The target was a glutaredoxin from Endozoicomonas montiporae, or possibly one domain of that protein. Its site consisted of a helical stretch bearing leucines, tyrosines and acidic residues, together with a neighbouring glutamate-rich loop and a few strand residues.

Target sequence: MRITMVKKRMADGLHCKKCIDVQKRLEESGFVSRITHFADYVENDAGSEGALLADYYQVDKAPFFIVEEEGKEARIYTIYFKLVKDVLEKTAA

The starting binder, an antibody Fv: VH: QVQLVESGGGVVQPGRSLRLSCAASGFTISSYDMHWVRQTPDRGLEWVAIIYFLGGRKFYADSVKGRFTISRDNYKNTLYLQMNSLRAEDTAVYFCARALNPSTPFTGMKYWGQGTLVTVSS VL: DIQMTQSPSTLSASVGDRVTITCRASQSILEYLAWYQQKPGKAPKLLIYKGSNLHTGVPSRFSGSGSGTEFTLTISGLQPDDFVTYYCLQVFPGNTFGQGTKVEIK

Structure prediction before any mutation:
Amino acid sequence: MRITMVKKRMADGLHCKKCIDVQKRLEESGFVSRITHFADYVENDAGSEGALLADYYQVDKAPFFIVEEEGKEARIYTIYFKLVKDVLEKTAA
Amino acid sequence: QVQLVESGGGVVQPGRSLRLSCAASGFTISSYDMHWVRQTPDRGLEWVAIIYFLGGRKFYADSVKGRFTISRDNYKNTLYLQMNSLRAEDTAVYFCARALNPSTPFTGMKYWGQGTLVTVSS
Amino acid sequence: DIQMTQSPSTLSASVGDRVTITCRASQSILEYLAWYQQKPGKAPKLLIYKGSNLHTGVPSRFSGSGSGTEFTLTISGLQPDDFVTYYCLQVFPGNTFGQGTKVEIK
């Protein structure tokens, strides 16, 4: 299972407020190690990795998560609580 | 087992149209990005078109924009390439190809068909 | 569009040799490059994806390295079946093949 977190990086170089808040929740819950890859959606850079991922999956929100499992369609989560309930708690072992 | 079988190639005159088909088996075509790639001895491999799994968004090489259309039929599990206003430089072997993983970008193409020859000649 | 420059166009070598093929992108493509092998009359075969990941079933004598704008395919200990053509493919953001490298017996 691969989990990518896409965060928006603002023109001032800082991540968006919601991205920072969700990152803190991941750290406080102990789930941050479950995130296998981080991609930045760089404001005003449509060629950034996160911008291309957002366009590919047709997502207009940040942060969001891409959950990939071998042979399965990717699952997209724009709501942290739903990622935790549907994925992280069920596979935390 | 994953298989891709192209058909519909042939000899056509410049300015005419041709439709290629790619029958897919062993996987659901709508779960993957699907591609057309062509090849000549002179120019090697040239990417032609992609259709994204999500929303069916389509992208084309500059050399074929406005003339070629990629599409799919999910019921028939088949990919298509409609080629209009054909030119001599469109002469090539045409392959259909599937992305490595379902619903995943940036991974390249793993499964390829055997190819179908298109010859555009006066 | 991203330009891909593959070199050399032709490479002469002997069985057992170590050879290197290079692809350069006109702008950073991060790690998003694939390598293909193609035998005459056959469809291309995936060797390496994401710059350095060896695809399942590909012999370990094949390896990929690089990121950003410069990538290499290395074949350590060439075998008779390796004297064929190789292509790189960039997949970020679009899709662009290199011109190909034909590996020939010296």

Every structure and change in binding described here was computed, not measured. Residues are numbered sequentially along each chain, not by an antibody scheme.

In the starting model, all three heavy-chain CDRs converged on target Tyr56, and CDR-H3 also reached the loop around target Glu73. The light chain lay against target Glu49 and Leu52. Each round mutated the best design so far, called the working design.

## Round 1: heavy S31L

Heavy Ser31, in CDR-H1, formed a hydrogen bond with target Glu73. When S31L was put into the binder, predicted affinity rose, and the mutation entered the working design.

The leucine packed against Glu73 in place of the hydrogen bond, while heavy Ser103 stopped packing there. Covering the glutamate's methylene groups may have been worth more than a polar bond that had to compete with water.

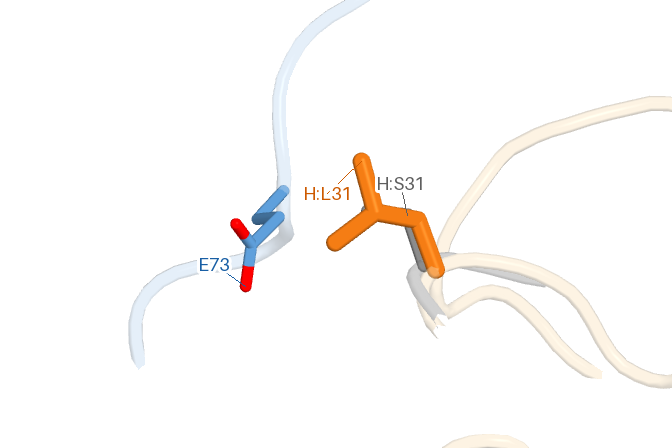
Heavy S31L beside target Glu73, with the old side chain in gray, the new one in orange and the target residue in blue. Only one of the repeated predictions is pictured each time, with dashes for its possible hydrogen bonds; a bond that most other predictions lack is treated as absent in the text.

## Round 2: light L30V and Y32P

In CDR-L1, light Leu30 and Tyr32 both rested against target Glu49, and the tyrosine also hydrogen-bonded to it. Relative to the working design, L30V with Y32P greatly weakened the predicted association, and the pair was dropped.

Val30 still reached Glu49, but Pro32 made no lasting target contact. The heavy chain's contacts shifted too: Asn101 engaged target Glu70 and Gly71, while Leu31 left target Glu73. Proline lacks tyrosine's hydroxyl and constrains the backbone, making it a plausible culprit, although neither mutation was tested alone.

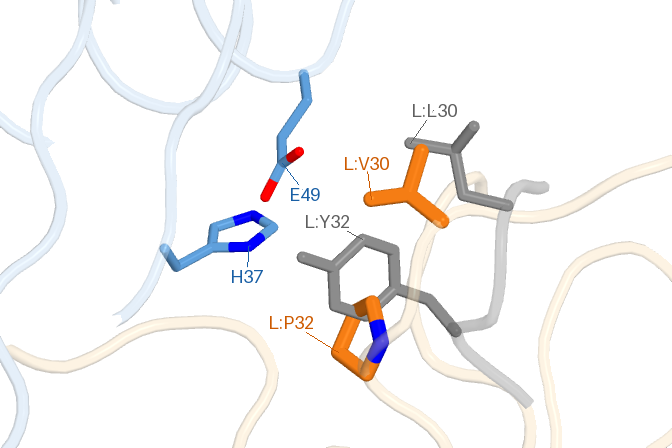
Light L30V and Y32P, shown with target His37 and Glu49.

## Round 3: heavy D33L and L54S

Heavy Asp33, in CDR-H1, packed against and hydrogen-bonded to target Tyr56, while heavy Leu54, in CDR-H2, lay on target Tyr57 and Gln58. Judged against the working design, D33L with L54S conferred sharply diminished predicted binding and was not kept.

The variant could not be placed reliably on the target, so its contacts were unknown. Removing a hydrogen-bond acceptor and a nonpolar contact together may have undermined the hold on the two tyrosines.

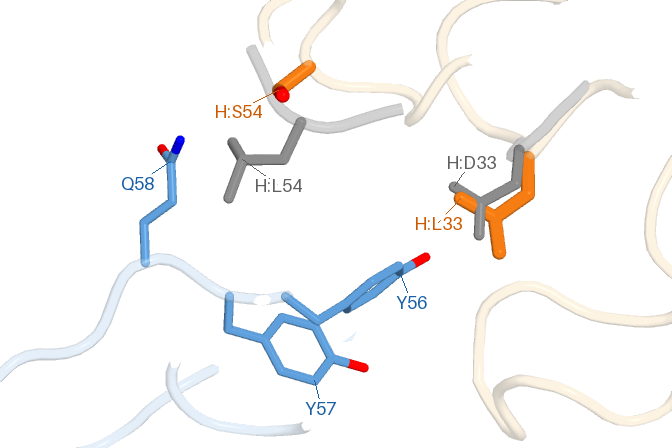
Heavy D33L and L54S laid onto the earlier design's pose, with target Tyr56, Tyr57 and Gln58.

## Round 4: heavy P105T

Heavy Pro105, in CDR-H3, sat against target Tyr56 and Tyr57. With P105T in the binder, computed affinity fell, so proline stayed.

Thr105 touched Tyr56 but no longer Tyr57. Light Phe92 also lost its contact with target Glu49, and light Glu31 came near that same negative charge. A partly polar, branched side chain probably suited this aromatic surface less well than proline's hydrocarbon ring.

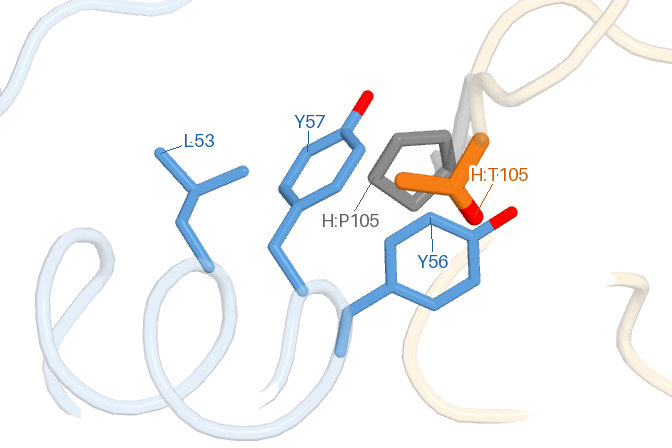
Heavy P105T among target Leu53, Tyr56 and Tyr57.

## Round 5: heavy D33E

This mutation added one methylene to heavy Asp33, the hydrogen-bonding and packing partner of target Tyr56. Compared with the working design, D33E weakened the modelled association substantially and was discarded.

Glu33 kept both interactions, so the contacts did not explain the loss. One possibility is that the longer side chain could maintain them only in a strained conformation.

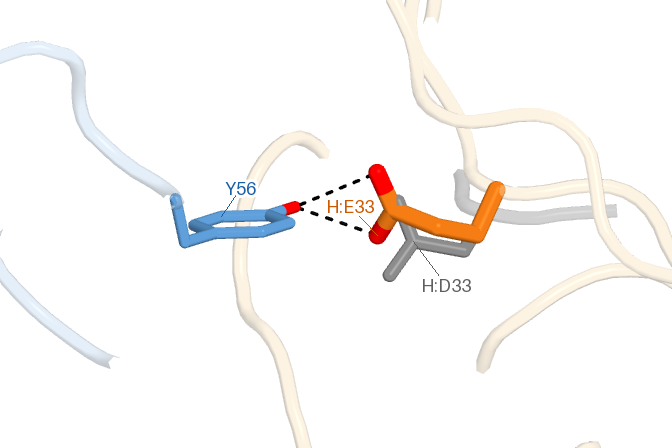
Heavy D33E next to target Tyr56.

## Round 6: light L30R

Light Leu30 packed against target Glu49 from CDR-L1. Set against the working design, L30R conferred diminished predicted binding, and leucine was retained.

Arg30 only grazed Glu49 and formed no salt bridge, despite the opposite charges. The binder apparently gave up useful packing without receiving an ion pair in return.

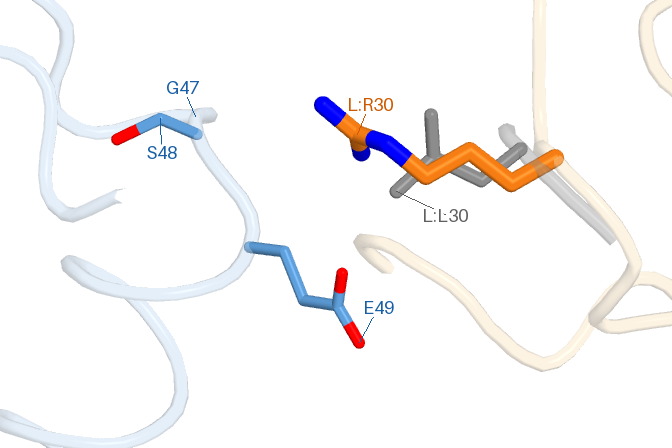
Light L30R near target Gly47, Ser48 and Glu49.

## Round 7: heavy F53V

Heavy Phe53, in CDR-H2, lay against both target Tyr56 and Tyr57. When F53V was introduced, predicted affinity dropped, and the working design stayed as it was.

Val53 had no persistent contact with the target. Heavy Leu31 and Leu54 also lost their packing on target Glu73 and Gln58, respectively, and heavy Ser103 lost its hydrogen bond to target Ala74. Valine was probably too short to replace a ring that both met the tyrosines and supported its neighbours.

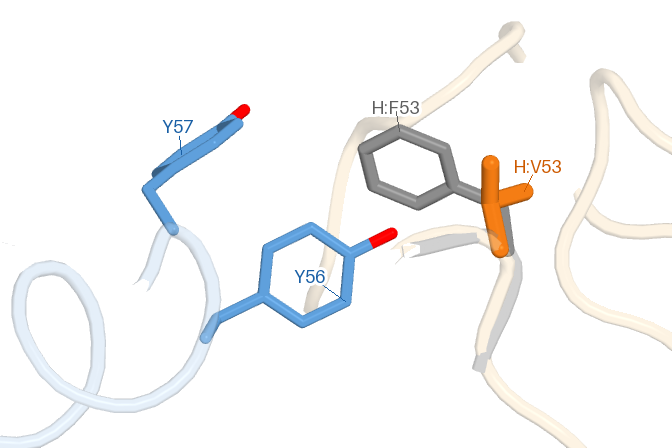
Heavy F53V with target Tyr56 and Tyr57.

## Round 8: heavy N101Q

Heavy Asn101, in CDR-H3, had no consistent partner on the target. Relative to the working design, N101Q strengthened the predicted association and was carried forward alongside heavy S31L.

Gln101 hydrogen-bonded to the backbone of target Gly71. The extra methylene likely brought the amide within comfortable reach of the loop, adding an interaction without sacrificing another.

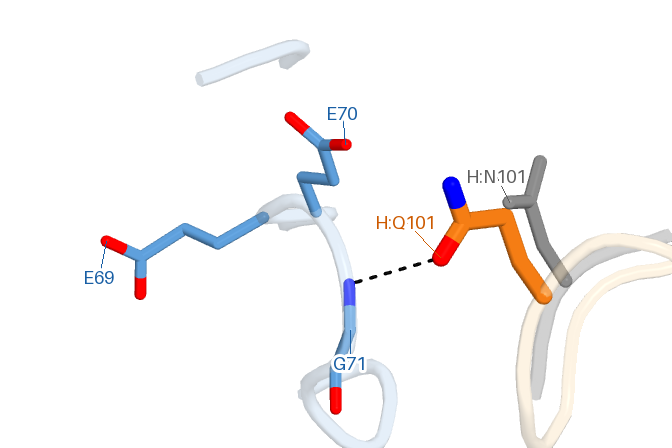
Heavy N101Q beside target Glu69, Glu70 and Gly71.

## Round 9: light Y32R

Light Tyr32 supplied both packing and a hydrogen bond to target Glu49. Judged against the working design, Y32R conferred poorer computed binding and was set aside.

Arg32 formed a salt bridge with Glu49, and new packing appeared at target Arg2, His37 and Glu68. However, heavy Gln101 and Pro102 lost their contacts with target Gly71, and heavy Phe53 left target Tyr57. The ion pair seemingly could not repay the loss of the ring and the accompanying rearrangement.

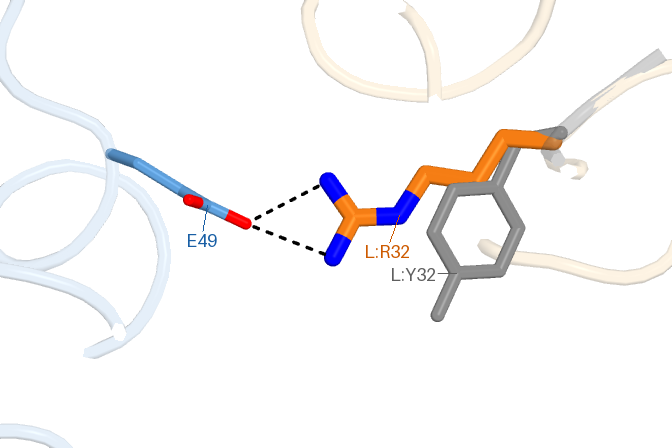
Light Y32R at target Glu49, with the old binder laid onto the new pose.

## Round 10: heavy R57L

Heavy Arg57, in CDR-H2, made a salt bridge with target Asp55. Putting R57L into the binder lowered its expected affinity, so arginine remained.

Leu57 made only marginal contact with Asp55. A shorter, uncharged side chain cannot pair with a carboxylate, and the missing salt bridge was the likely cost.

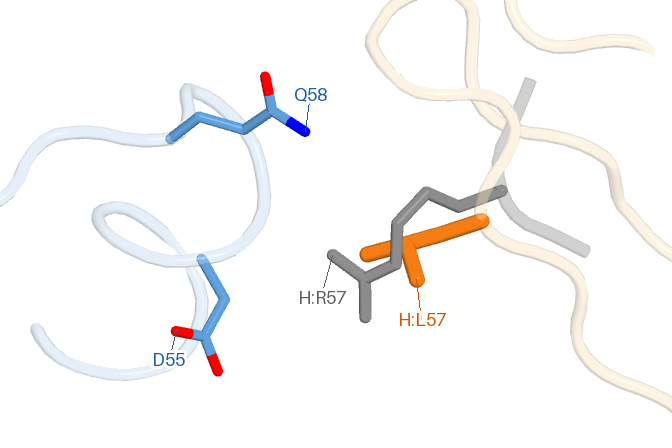
Heavy R57L with target Asp55 and Gln58.

## Round 11: heavy F53W and S103V

Heavy Phe53 touched target Tyr56 and Tyr57. Heavy Ser103, in CDR-H3, hydrogen-bonded through its own backbone to Tyr57 and also bonded to the backbone of target Ala74. Relative to the working design, F53W with S103V severely weakened the predicted association, and neither was adopted.

Trp53 packed against Tyr56 alone. Val103 kept the backbone bond to Tyr57 and touched target Glu73, but lost the bond to Ala74. The bulkier ring, the missing serine hydroxyl or both could have been responsible.

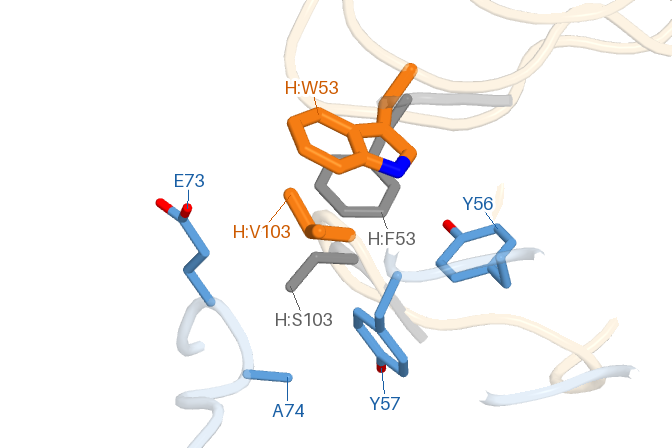
Heavy F53W and S103V, shown with target Tyr56, Tyr57, Glu73 and Ala74.

## Round 12: heavy P105S and light P93L

Heavy Pro105 rested on target Tyr56 and Tyr57, and light Pro93, in CDR-L3, on target Leu52. Against the working design, P105S with P93L conferred much poorer modelled binding, and both were left behind.

Ser105 still met both tyrosines and added a backbone hydrogen bond to Tyr57, while Leu93 scarcely reached Leu52. Some contacts appeared elsewhere, but heavy Gln101 and Ser103 lost their bonds to the backbone of target Gly71 and Ala74. Replacing two prolines may have loosened the binder's loops, though the share of each mutation was unresolved.

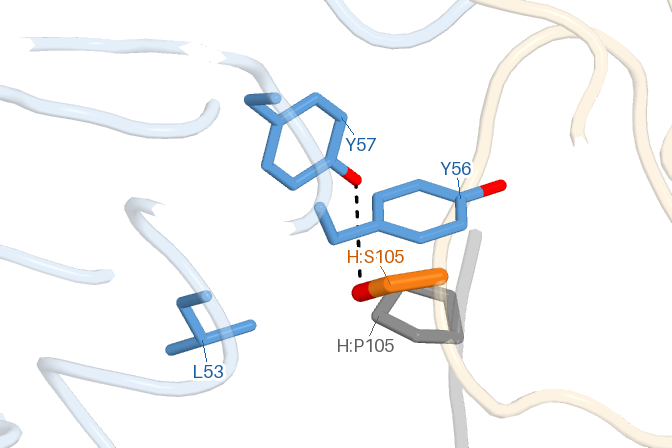
Heavy P105S with target Leu53, Tyr56 and Tyr57.

## Round 13: heavy S103D

Heavy Ser103 linked target Tyr57 and Ala74 through hydrogen bonds. When S103D went into the binder, predicted affinity fell steeply, and serine was kept.

No dependable bound arrangement emerged, leaving the reason uncertain. A charged aspartate cannot donate a hydrogen bond as serine does, and it may also have been repelled by nearby target Glu73.

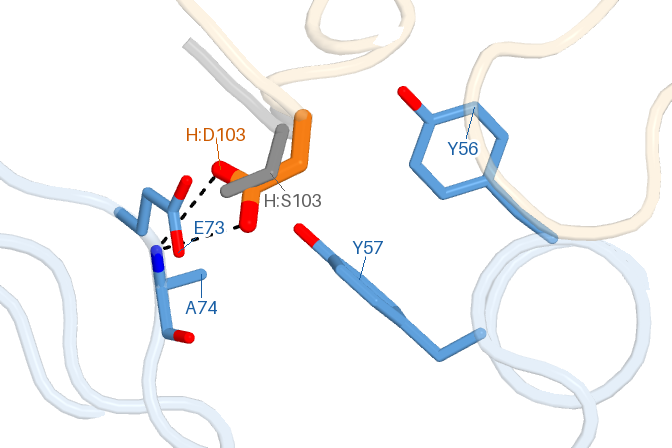
Heavy S103D with target Tyr56, Tyr57, Glu73 and Ala74.

## Round 14: heavy P105L

Here leucine replaced heavy Pro105, which lay against target Tyr56 and Tyr57. Relative to the working design, P105L left the computed association essentially unaltered and was not carried forward.

Leu105 kept Tyr56 and exchanged Tyr57 for target Leu53, while heavy Arg57 gained a hydrogen bond to the backbone of target Asp55. Taken with the threonine and serine variants, this suggested that nonpolar packing mattered more here than the proline ring itself.

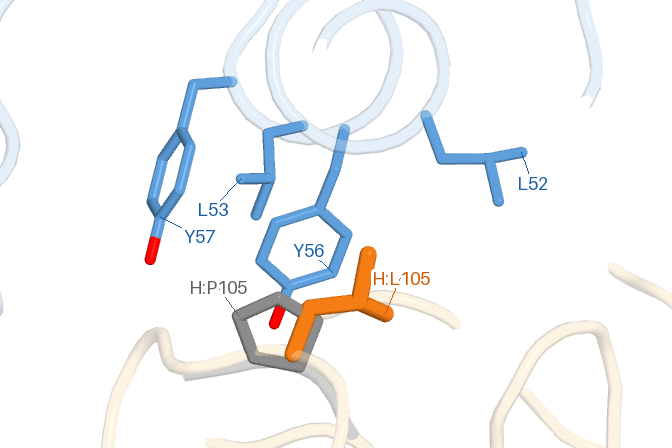
Heavy P105L among target Leu52, Leu53, Tyr56 and Tyr57.

## Round 15: heavy L54T

Heavy Leu54 packed against target Tyr57 and Gln58. Judged against the working design, L54T conferred no appreciable change in predicted binding, and leucine stayed.

Thr54 merely brushed target Tyr56 and Gln58, so the leucine's packing appeared to contribute little. That pointed toward heavy D33L as the larger problem in round 3, without proving it.

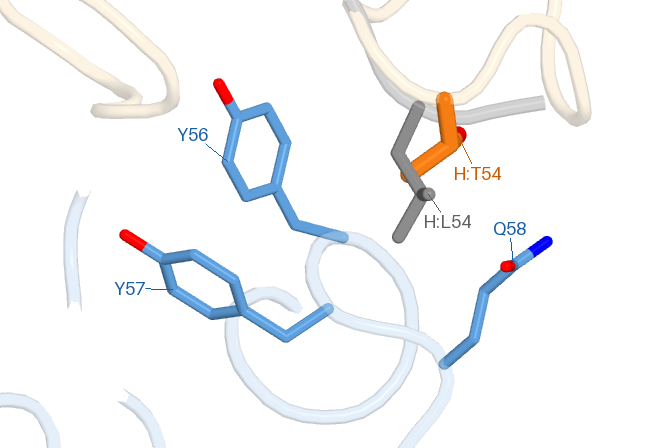
Heavy L54T near target Tyr56, Tyr57 and Gln58.

## Round 16: heavy T107L and light P93R

Heavy Thr107, in CDR-H3, had no stable contact with the target, while light Pro93 lay on target Leu52. When T107L and P93R were put in together, predicted affinity rose, and both joined the working design.

Leu107 likewise found no steady partner, and Arg93 only skimmed target Gly47 and Leu52. Heavy Arg57 gained a hydrogen bond to the backbone of target Asp55, while light Glu31 lost a salt bridge to target Arg2. These contacts did not readily explain the gain. Leucine may have supported the CDR-H3 conformation, or arginine may have complemented the acidic site, but neither could be credited separately.

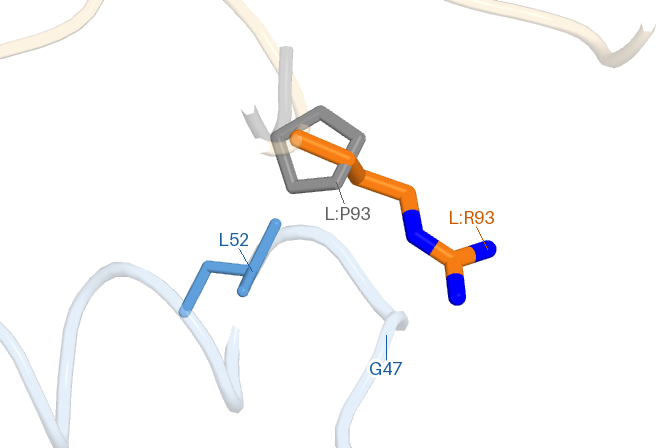
Light P93R beside target Gly47 and Leu52.

## The resulting design

The best design overall carried heavy S31L, N101Q and T107L with light P93R. It was predicted to bind far better than the starting Fv, and its interface was modelled with confidence.

Final sequence: VH: QVQLVESGGGVVQPGRSLRLSCAASGFTISLYDMHWVRQTPDRGLEWVAIIYFLGGRKFYADSVKGRFTISRDNYKNTLYLQMNSLRAEDTAVYFCARALQPSTPFLGMKYWGQGTLVTVSS VL: DIQMTQSPSTLSASVGDRVTITCRASQSILEYLAWYQQKPGKAPKLLIYKGSNLHTGVPSRFSGSGSGTEFTLTISGLQPDDFVTYYCLQVFRGNTFGQGTKVEIK

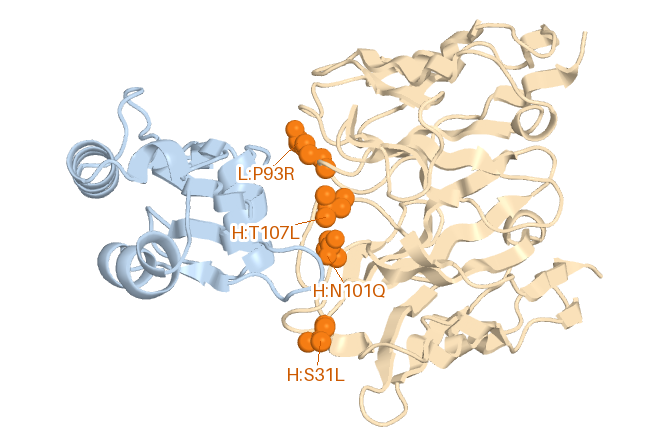
The whole final complex, with the target in pale blue, the binder in pale orange and the side chains that differ from the start as orange spheres.

## What the predictions favoured

The predictions favoured a closely fitted core around target Tyr56 and Tyr57: a short carboxylate at heavy 33, phenylalanine at heavy 53, and a nonpolar residue, proline or leucine, at heavy 105. Small, neutral serine at heavy 103 tied that core to the backbone of target Ala74. On the flanks, they favoured heavy Arg57 opposite target Asp55, and light Leu30 and Tyr32 against target Glu49. Heavy Tyr52, Pro102, Thr104 and Phe106 and light Phe92 also made contacts but were never varied.

Predicted gains came from the edges, through a leucine at heavy 31 against target Glu73, a longer amide at heavy 101 reaching target Gly71, and heavy Leu107 and light Arg93 as a pair. Heavy 54 tolerated threonine.

The predictions argued against lengthening heavy Asp33, shrinking heavy Phe53, and placing an acid at heavy 103 or a small polar residue at heavy 105. Although the site was acidic, they also favoured keeping the packing around target Glu49 over trading it for arginine at light 30 or 32.